# Reading a nanobody interface, one variant at a time

The starting design is a 112-residue nanobody directed at a transporter-associated domain-containing protein from an unclassified Bacteroidota bacterium. Every structure and every change in binding described here is a computational prediction, unconfirmed by measurement.

Target: MFGDIEDEYDIEEETEIKLTDNSYIFSARLEVEYLNEKYKLSIPLNDEYETLAGFIIYQHQSIPVLNEKIHVSPYLFTILKGSGSRLDEVKIEIDE

Starting nanobody: EVQLVESGGGLVQAGGSLRLSCVASGIILSNSATAWYRQPPGNERDWVATIYRERTFDADSVKGRFTVSRDNAKNTLYLQMNSLEPEDTATYYCWDQKKDIWGQGTLVTVSS

The predicted pose of the binder on its target:
């Protein structure tokens, strides 16, 4: 038994939460193409990135910090989890 | 056979408090994102709050007033509603994301 209590039995599952038709919380490791298909989103596809983290960094031209808001119309991304070297989780809000 | 049943709704005075319950059967709530929504009379269903594992998310309109929680032993989702306002009048529904199922709702009426 490796010590810590029970948090590790679900630690591998990527966060994928729909709040409303216009708001979501996703692991930044999820693929853009998957998210577009499943949630009817239109996040641009590009050979320079595959994941939501990759898209955000590509658009922002740097790694955003915790709680930073990145606006890429019609999307607003809020960084919920990450470190100085990667993004882990973001909230997406869709403006109309 | 998978079922969500809300209860605890009723008539309450403005400024009052109410606690809603959503009992699940045929599904384990702790394995899913589960949420409260509400539908005001004549309006669309609005998101209220979500619990996923030990994290909670709530709509700005209820932040600081409503608290979502879950009792895993009872497989029950709760919504504690404080400082109720007439605008909180709605039918409240619980929703399970994994199975994409809704309860039948419980009516909350807040009088001034």
């Amino acid at each position: 038994m490796f010590g810590d209590i029970e948090d590790e039995y679900d630690i591998e599952e990527e966060t994928e939460i729909k709040l409303t038709d216009n708001s979501y919380i996703f692991s930044a490791r999820l693929e853009v193409e998957y998210l577009n298909e499943k949630y009817k989103l239109s996040i641009p596809l590009n050979d320079e990135y595959e994941t939501l983290a990759g898209f955000i960094i590509y658009q922002h031209q740097s790694i955003p910090v915790l709680n930073e808001k990145i606006h890429v119309s019609p999307y607003l991304f809020t960084i919920l989890k990450g470190s100085g070297s990667r993004l882990d989780e973001v909230k997406i809000e869709i403006d109309e | 056979e998978v079922q969500l049943v809300e209860s605890g709704g009723g008539l309450v005075q403005a400024g009052g408090s109410l606690r809603l319950s959503c009992v699940a059967s045929g599904i384990i709530l702790s394995n899913s994102a589960t949420a409260w929504y509400r539908q005001p009379p004549g309006n669309e269903r609005d998101w209220v709050a979500t619990i996923y594992r030990e994290r909670t998310f709530d709509a700005d309109s209820v932040k600081g007033r409503f608290t979502v929680s879950r009792d895993n032993a009872k497989n029950t989702l709760y919504l504690q509603m404080n400082s109720l306002e007439p605008e909180d009048t709605a039918t409240y529904y619980c929703w399970d994301q994994k199975k994409d199922i809704w309860g039948q709702g419980t009516l909350v009426t807040v009088s001034s």

Numbering runs sequentially along each chain, without an antibody numbering scheme. The nanobody sits against a target strand. Its Tyr37 (framework) hydrogen-bonds to the backbone of target Leu19, and its Gln97 (CDR3) to the backbone of target Glu16 and Lys18. Binder residues Ala33, Tyr52, Phe57 and Gln97 surround target Ile17, with Phe57 also reaching target Ile25. Binder Thr50 and Trp47 rest on target Leu19, and Trp47 on target Thr20 too. In CDR2, Arg53 forms a salt bridge with target Glu13, and Arg55 with target Glu89.

Each variant carries substitutions in the nanobody and is compared with the baseline, the best design up to that point.

## 1. Binder position 31

Does glutamine in place of Asn31 damage binding to the target? It doesn't; predicted binding is stable.

Neither amide at this CDR1 position makes a lasting target contact, which may be why the extra length matters little. Binder Trp95 newly rests against target Lys18, without a clear benefit. The baseline stays.

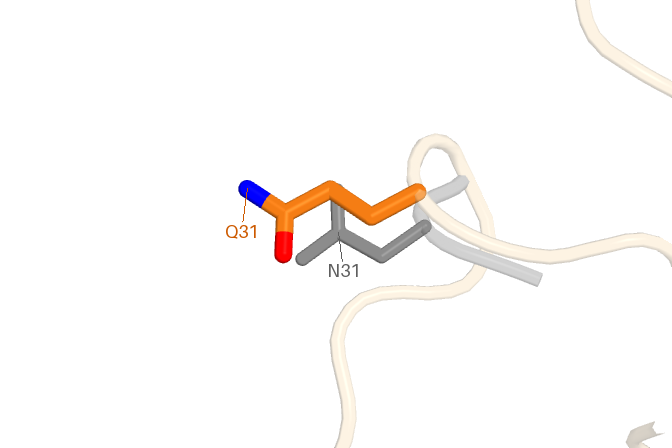
Glutamine in place of Asn31, with the old side chain gray and the new one orange; target residues, blue in the close-ups, are too distant to appear here. Only one of the repeated predictions is pictured each time, with dashes for its possible hydrogen bonds; only those that persist from model to model count as bonds in the text.

## 2. Binder positions 53, 55 and 57

Does a variant with threonine in place of Arg53, serine in place of Arg55 and proline in place of Phe57 bind less well than the baseline? Yes, it is predicted to bind far less well.

No reliable bound arrangement emerges. CDR2 gives up the charges that paired with target Glu13 and Glu89, along with the ring covering target Ile17 and Ile25. Any of these losses could contribute, and the variant is dropped.

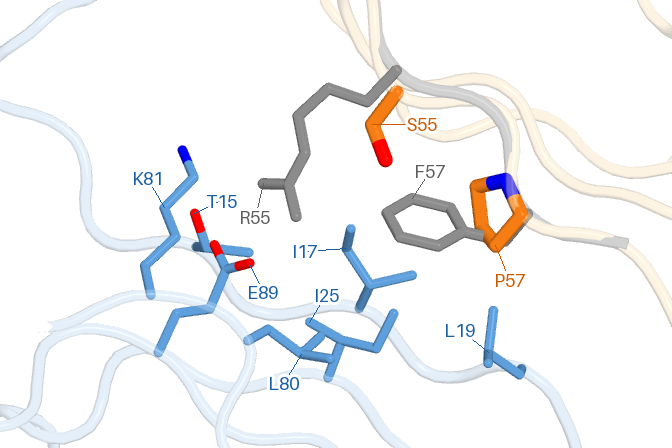
Proline in place of Phe57 and serine in place of Arg55, overlaid on the baseline pose near target Ile17, Ile25 and Glu89.

## 3. Binder positions 31, 52 and 58

Would a variant with leucine in place of Asn31, arginine in place of Tyr52 and tyrosine in place of Asp58 outcompete the baseline? No, it is predicted to lose by a wide margin.

Its placement on the target is uncertain. Of the replaced residues, only Tyr52 makes steady contact, against target Ile17. Charged arginine may suit that nonpolar neighbor poorly, but its effect is not isolated. The baseline stands.

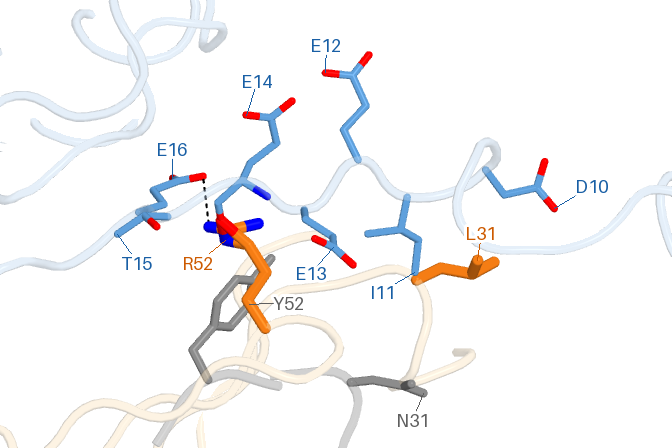
Arginine in place of Tyr52 and leucine in place of Asn31, with the target stretch from Asp10 to Glu16.

## 4. Binder position 55

With alanine in place of Arg55, would binding suffer? Yes, predicted binding would suffer.

Arginine pairs with target Glu89, despite lying near the like charge of target Lys81. Alanine cannot form that salt bridge, and no dependable pose is found. The bridge probably helps anchor this version of CDR2, so Arg55 stays.

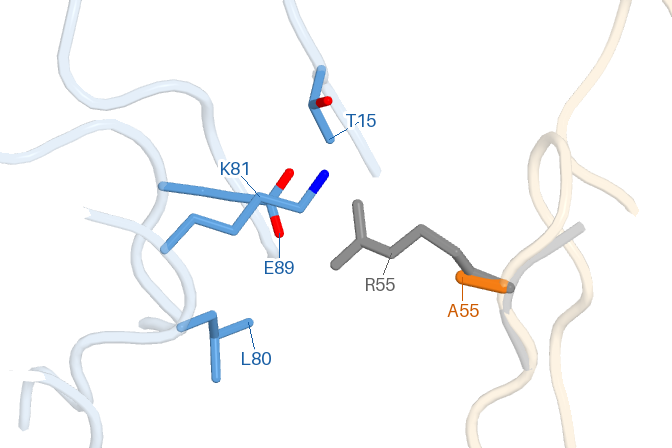
Alanine in place of Arg55, overlaid on the baseline pose beside target Lys81 and Glu89.

## 5. Binder positions 50, 52 and 57

How would tryptophan in place of Thr50, isoleucine in place of Tyr52 and tryptophan in place of Phe57 change engagement with the target? They greatly weaken the modelled engagement.

The original CDR2 residues fit against target Ile17, Leu19 and Ile25, whereas the variant has no convincing fit. Two new tryptophans may crowd this patch even though their nonpolar chemistry suits it. None of the substitutions is kept.

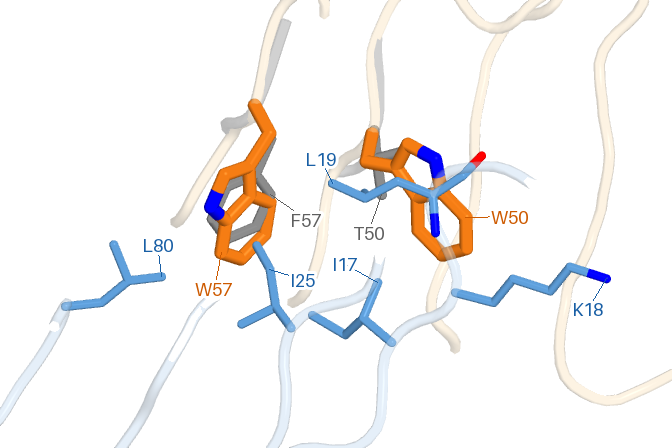
Tryptophans in place of Phe57 and Thr50, overlaid on the baseline pose by target Ile17, Leu19 and Ile25.

## 6. Binder positions 31, 33 and 53

Do glutamine in place of Asn31, proline in place of Ala33 and lysine in place of Arg53 damage binding? They don't; predicted binding improves.

Gln31 makes no steady contact, while Pro33 keeps alanine's contact with target Ile17 and may stiffen CDR1. Lys53 only grazes target Glu12 and Glu13, but binder Lys98 in CDR3 now supplies a salt bridge to that Glu13. Binder Trp95 also meets target Lys18. The glutamine was neutral alone, and no single substitution can be credited. All three enter the new baseline.

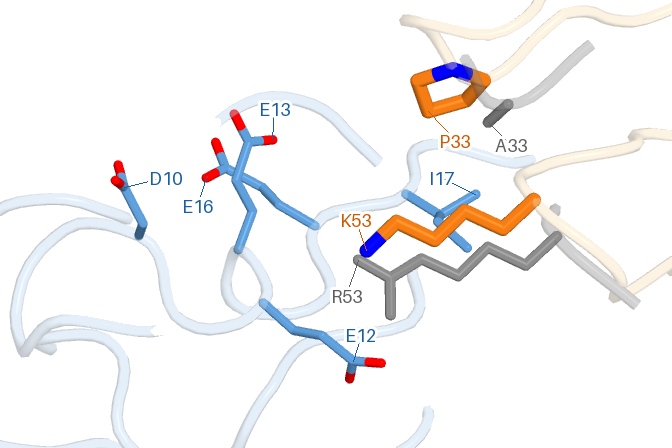
Lysine in place of Arg53 and proline in place of Ala33, near target Glu12, Glu13 and Ile17.

## 7. Binder position 57

Does the variant with tyrosine in place of Phe57 bind less well than the baseline? No, it is predicted to bind about as well.

Both rings cover target Ile17 and Ile25. Tyrosine trades target Leu19 for Leu80 and adds a hydrogen bond to target Glu89, while binder Trp47 loses touch with target Thr20. Gains and losses seem to cancel, and Phe57 remains.

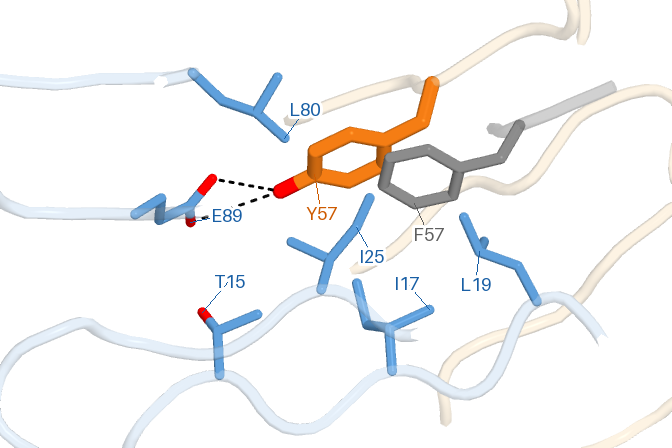
Tyrosine in place of Phe57, among target Ile17, Leu19, Ile25, Leu80 and Glu89.

## 8. Binder position 52

Would a variant with asparagine in place of Tyr52 outcompete the baseline? Plausibly not; they look evenly matched in the prediction.

In this baseline, tyrosine touches target Ile17 and hydrogen-bonds to target Glu13. Asparagine keeps only the Ile17 contact, but binder Lys53 gains a hydrogen bond to the backbone of target Glu13, perhaps compensating. A ring is apparently not essential here, though the baseline keeps its tyrosine.

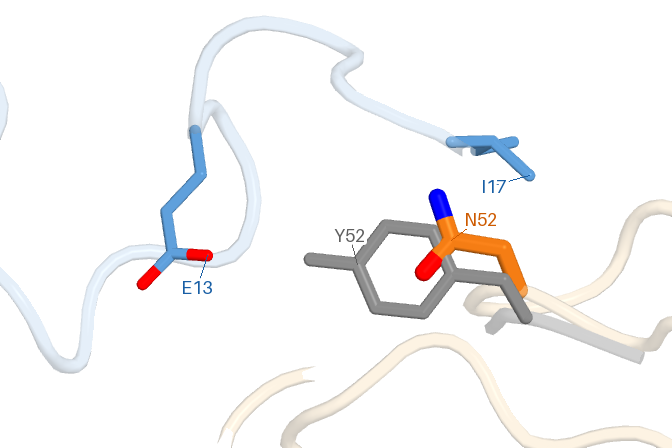
Asparagine in place of Tyr52, beside target Glu13 and Ile17.

## 9. Binder positions 31, 33 and 53

With glutamate in place of Gln31, histidine in place of Pro33 and serine in place of Lys53, would binding suffer? Yes, predicted binding would suffer badly.

The variant finds no trustworthy position. Histidine is bulkier and more polar than the proline lying against target Ile17. The other substitutions make the binder more negative, which could be unwelcome near the target's acidic loop. The baseline is retained.

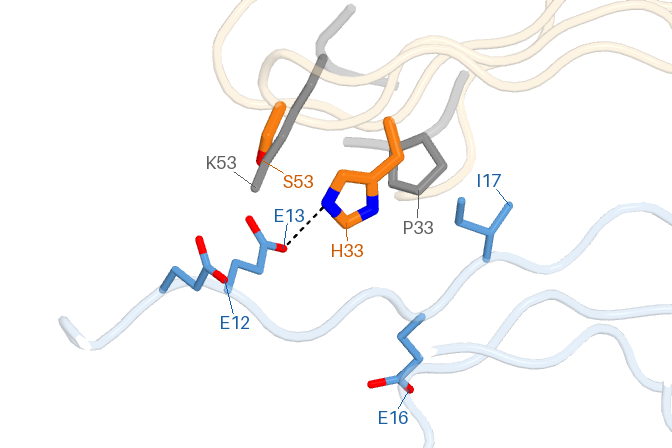
Histidine in place of Pro33 and serine in place of Lys53, with target Glu12, Glu13, Glu16 and Ile17.

## 10. Binder positions 31, 53 and 97

How would glycine in place of Gln31, histidine in place of Lys53 and asparagine in place of Gln97 change engagement? They sharply weaken the predicted engagement.

The binding geometry becomes uncertain. Gln31 and Lys53 contact little or nothing, but Gln97 bonds to the backbone of target Glu16 and Lys18 and lies against target Ile17. Asparagine, one carbon shorter, may not reach as well, although the other substitutions could share the blame. None is adopted.

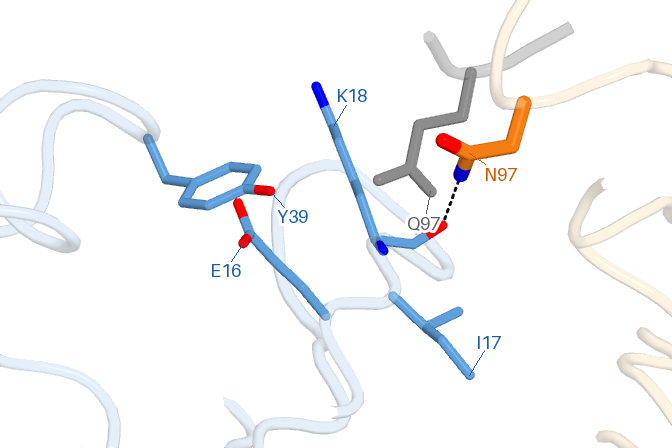
Asparagine in place of Gln97, near target Glu16, Ile17 and Lys18.

## 11. Binder positions 33, 50 and 53

Do lysine in place of Pro33, arginine in place of Thr50 and histidine in place of Lys53 damage binding? They do; predicted binding suffers severely.

Pro33 rests on target Ile17, and Thr50 brushes target Ile17 and Leu19. Long, charged side chains are probably hard to bury there, even on an acidic target. With no reliable pose, the part played by histidine is unclear. The baseline holds.

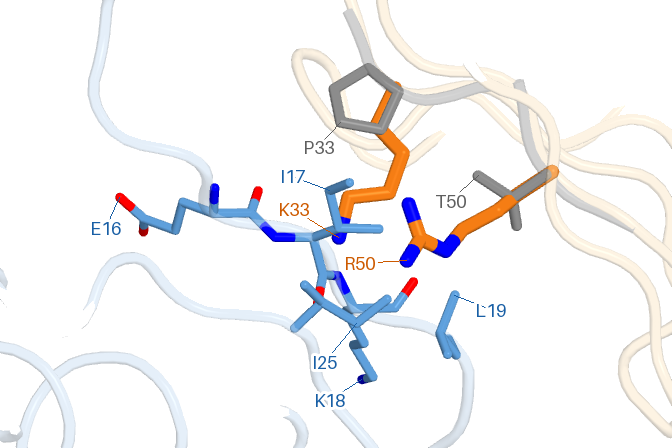
Arginine in place of Thr50 and lysine in place of Pro33, overlaid on the baseline pose near target Ile17 and Leu19.

## 12. Binder positions 31, 55 and 95

Does a variant with isoleucine in place of Gln31, glutamate in place of Arg55 and phenylalanine in place of Trp95 bind less well than the baseline? Yes, much less well, according to the prediction.

Position 31 still has no steady contact. Glu55 gains a salt bridge to target Lys81 but faces the like charge of target Glu89, reversing arginine's situation. Phe95 in CDR3 loses tryptophan's contact with target Lys18. The new bridge appears insufficient to offset these changes, and the variant is set aside.

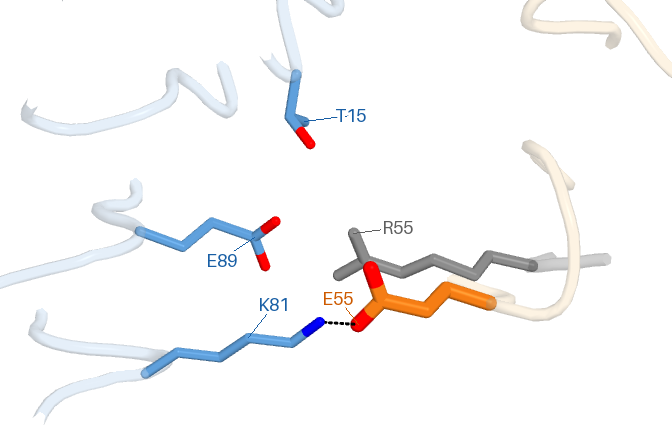
Glutamate in place of Arg55, with target Thr15, Lys81 and Glu89.

## 13. Binder positions 52, 55 and 95

Would a variant with aspartate in place of Tyr52, leucine in place of Arg55 and phenylalanine in place of Trp95 outcompete the baseline? No, it is expected to lose heavily.

No clear docking arrangement appears. Aspartate may be repelled by target Glu13, tyrosine's hydrogen-bond partner. Leucine cannot pair with target Glu89, and phenylalanine offers less surface to target Lys18. These possible costs cannot be separated, and the baseline is unchanged.

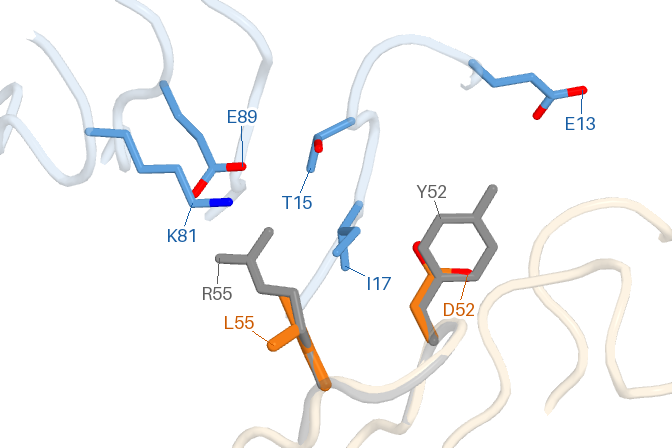
Leucine in place of Arg55 and aspartate in place of Tyr52, overlaid on the baseline pose near target Glu13, Ile17 and Glu89.

## 14. Binder position 52

With tryptophan in place of Tyr52, would binding suffer? No, predicted binding would actually improve.

Tyrosine's hydrogen bond to target Glu13 disappears, but the larger ring lies against both that residue and target Ile17. Since small asparagine matched tyrosine, size alone is not the rule; tryptophan's particular shape probably spans these residues well. Trp52 joins the baseline.

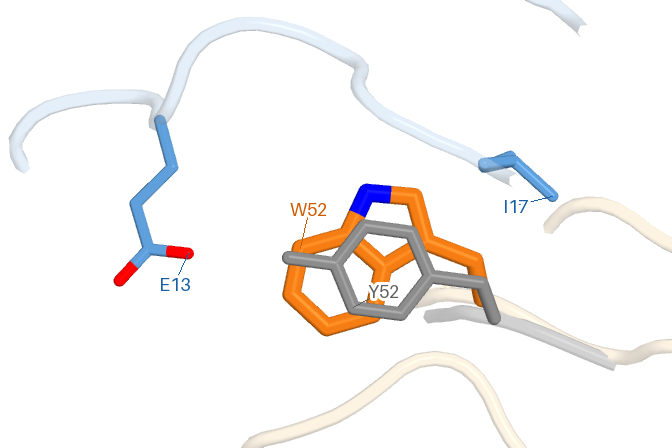
Tryptophan in place of Tyr52, beside target Glu13 and Ile17.

## 15. Binder positions 55, 57 and 58

How would alanine in place of Arg55, tyrosine in place of Phe57 and tyrosine in place of Asp58 change engagement? They strengthen the modelled engagement.

Ala55 gives up the salt bridge to target Glu89 but escapes the repulsion from target Lys81. Tyr57 touches and hydrogen-bonds to that Glu89 while still covering target Ile17 and Ile25. Position 58 has no steady contact before or after. Elsewhere, binder Thr50 settles on target Ile17, Trp52 reaches target Thr15, and Lys53 bonds to the backbone of target Glu13, while Trp47 leaves target Thr20.

Singly, in earlier baselines, the alanine hurt and Tyr57 was neutral. Tyr57 may now make the arginine dispensable, though Tyr58 or the presence of Trp52 could also matter. All three substitutions are carried forward.

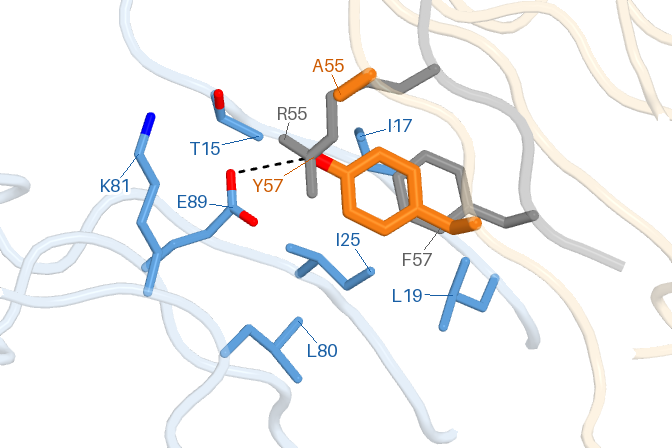
Tyrosine in place of Phe57 and alanine in place of Arg55, near target Ile17, Ile25, Lys81 and Glu89.

## 16. Binder position 95

Does phenylalanine in place of Trp95 damage binding? It does; predicted binding suffers.

Tryptophan rests against target Lys18, whose long side chain suits a broad aromatic face. The smaller ring makes no lasting contact, which likely explains the decline and may account for part of the losses in variants 12 and 13. Trp95 stays.

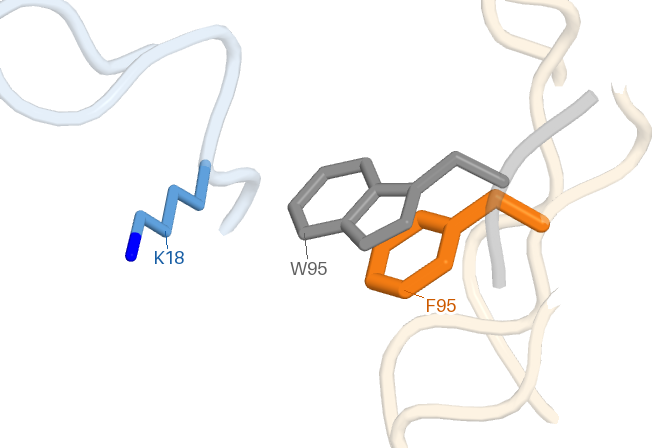
Phenylalanine in place of Trp95, with target Lys18.

## 17. Binder positions 33, 53 and 57

Does a variant with threonine in place of Pro33, asparagine in place of Lys53 and methionine in place of Tyr57 bind less well than the baseline? Yes, its predicted binding is far weaker.

No dependable pose remains. Methionine lacks the hydroxyl that bonds to target Glu89, asparagine may fall short of the target Glu13 backbone, and threonine brings a polar group toward target Ile17. Any could contribute, and none is kept.

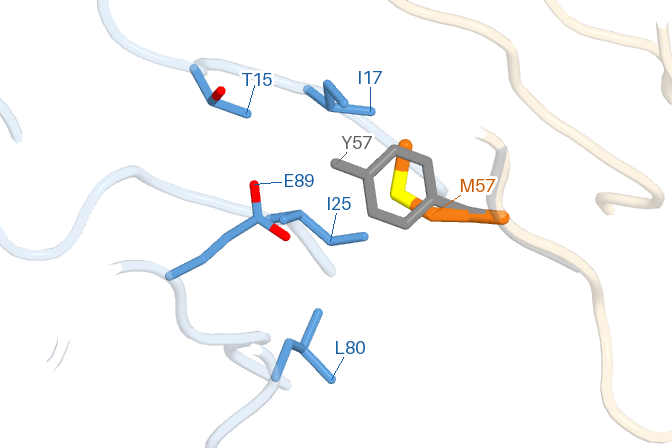
Methionine in place of Tyr57, overlaid on the baseline pose near target Ile17, Ile25 and Glu89.

## The resulting design

The best design is variant 15, which differs from the start by Gln31, Pro33, Trp52, Lys53, Ala55, Tyr57 and Tyr58. It is predicted to bind far better than the starting nanobody, with a confidently modelled interface.

Final nanobody: EVQLVESGGGLVQAGGSLRLSCVASGIILSQSPTAWYRQPPGNERDWVATIWKEATYYADSVKGRFTVSRDNAKNTLYLQMNSLEPEDTATYYCWDQKKDIWGQGTLVTVSS

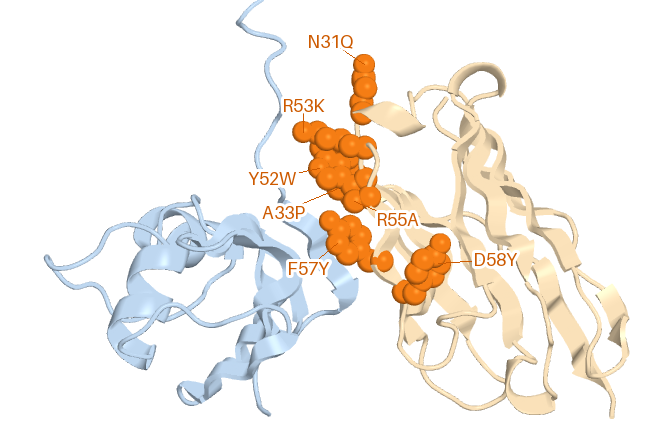
The whole final complex, with the target pale blue, the binder pale orange and the side chains that differ from the start as orange spheres.

## What this target wants from a binder

The predictions favor a close fit around target Ile17: compact binder residues at 33 and 50 (proline and threonine), tryptophan at 52 and an aromatic ring at 57 that also covers target Ile25. Along the same strand, the favored design keeps binder Tyr37 and Gln97 for backbone hydrogen bonds, Trp47 against target Leu19, and Trp95 against target Lys18.

At the edges, the predictions favor partners for the target's glutamates. Binder Lys98 pairs with target Glu13, and Lys53 bonds to its backbone. Target Glu89 appears to need either arginine at binder position 55 or a tyrosine hydroxyl at 57. Binder positions 31 and 58 make no steady contact and show no clear preference.

The clearest things to avoid are shrinking Trp95 to phenylalanine and leaving target Glu89 without a partner. Bulky or charged residues at 33 and 50, a charge at 52, glutamate at 55, a nonaromatic residue at 57 and a shorter amide at 97 also look unfavorable, though each was tried only alongside other substitutions.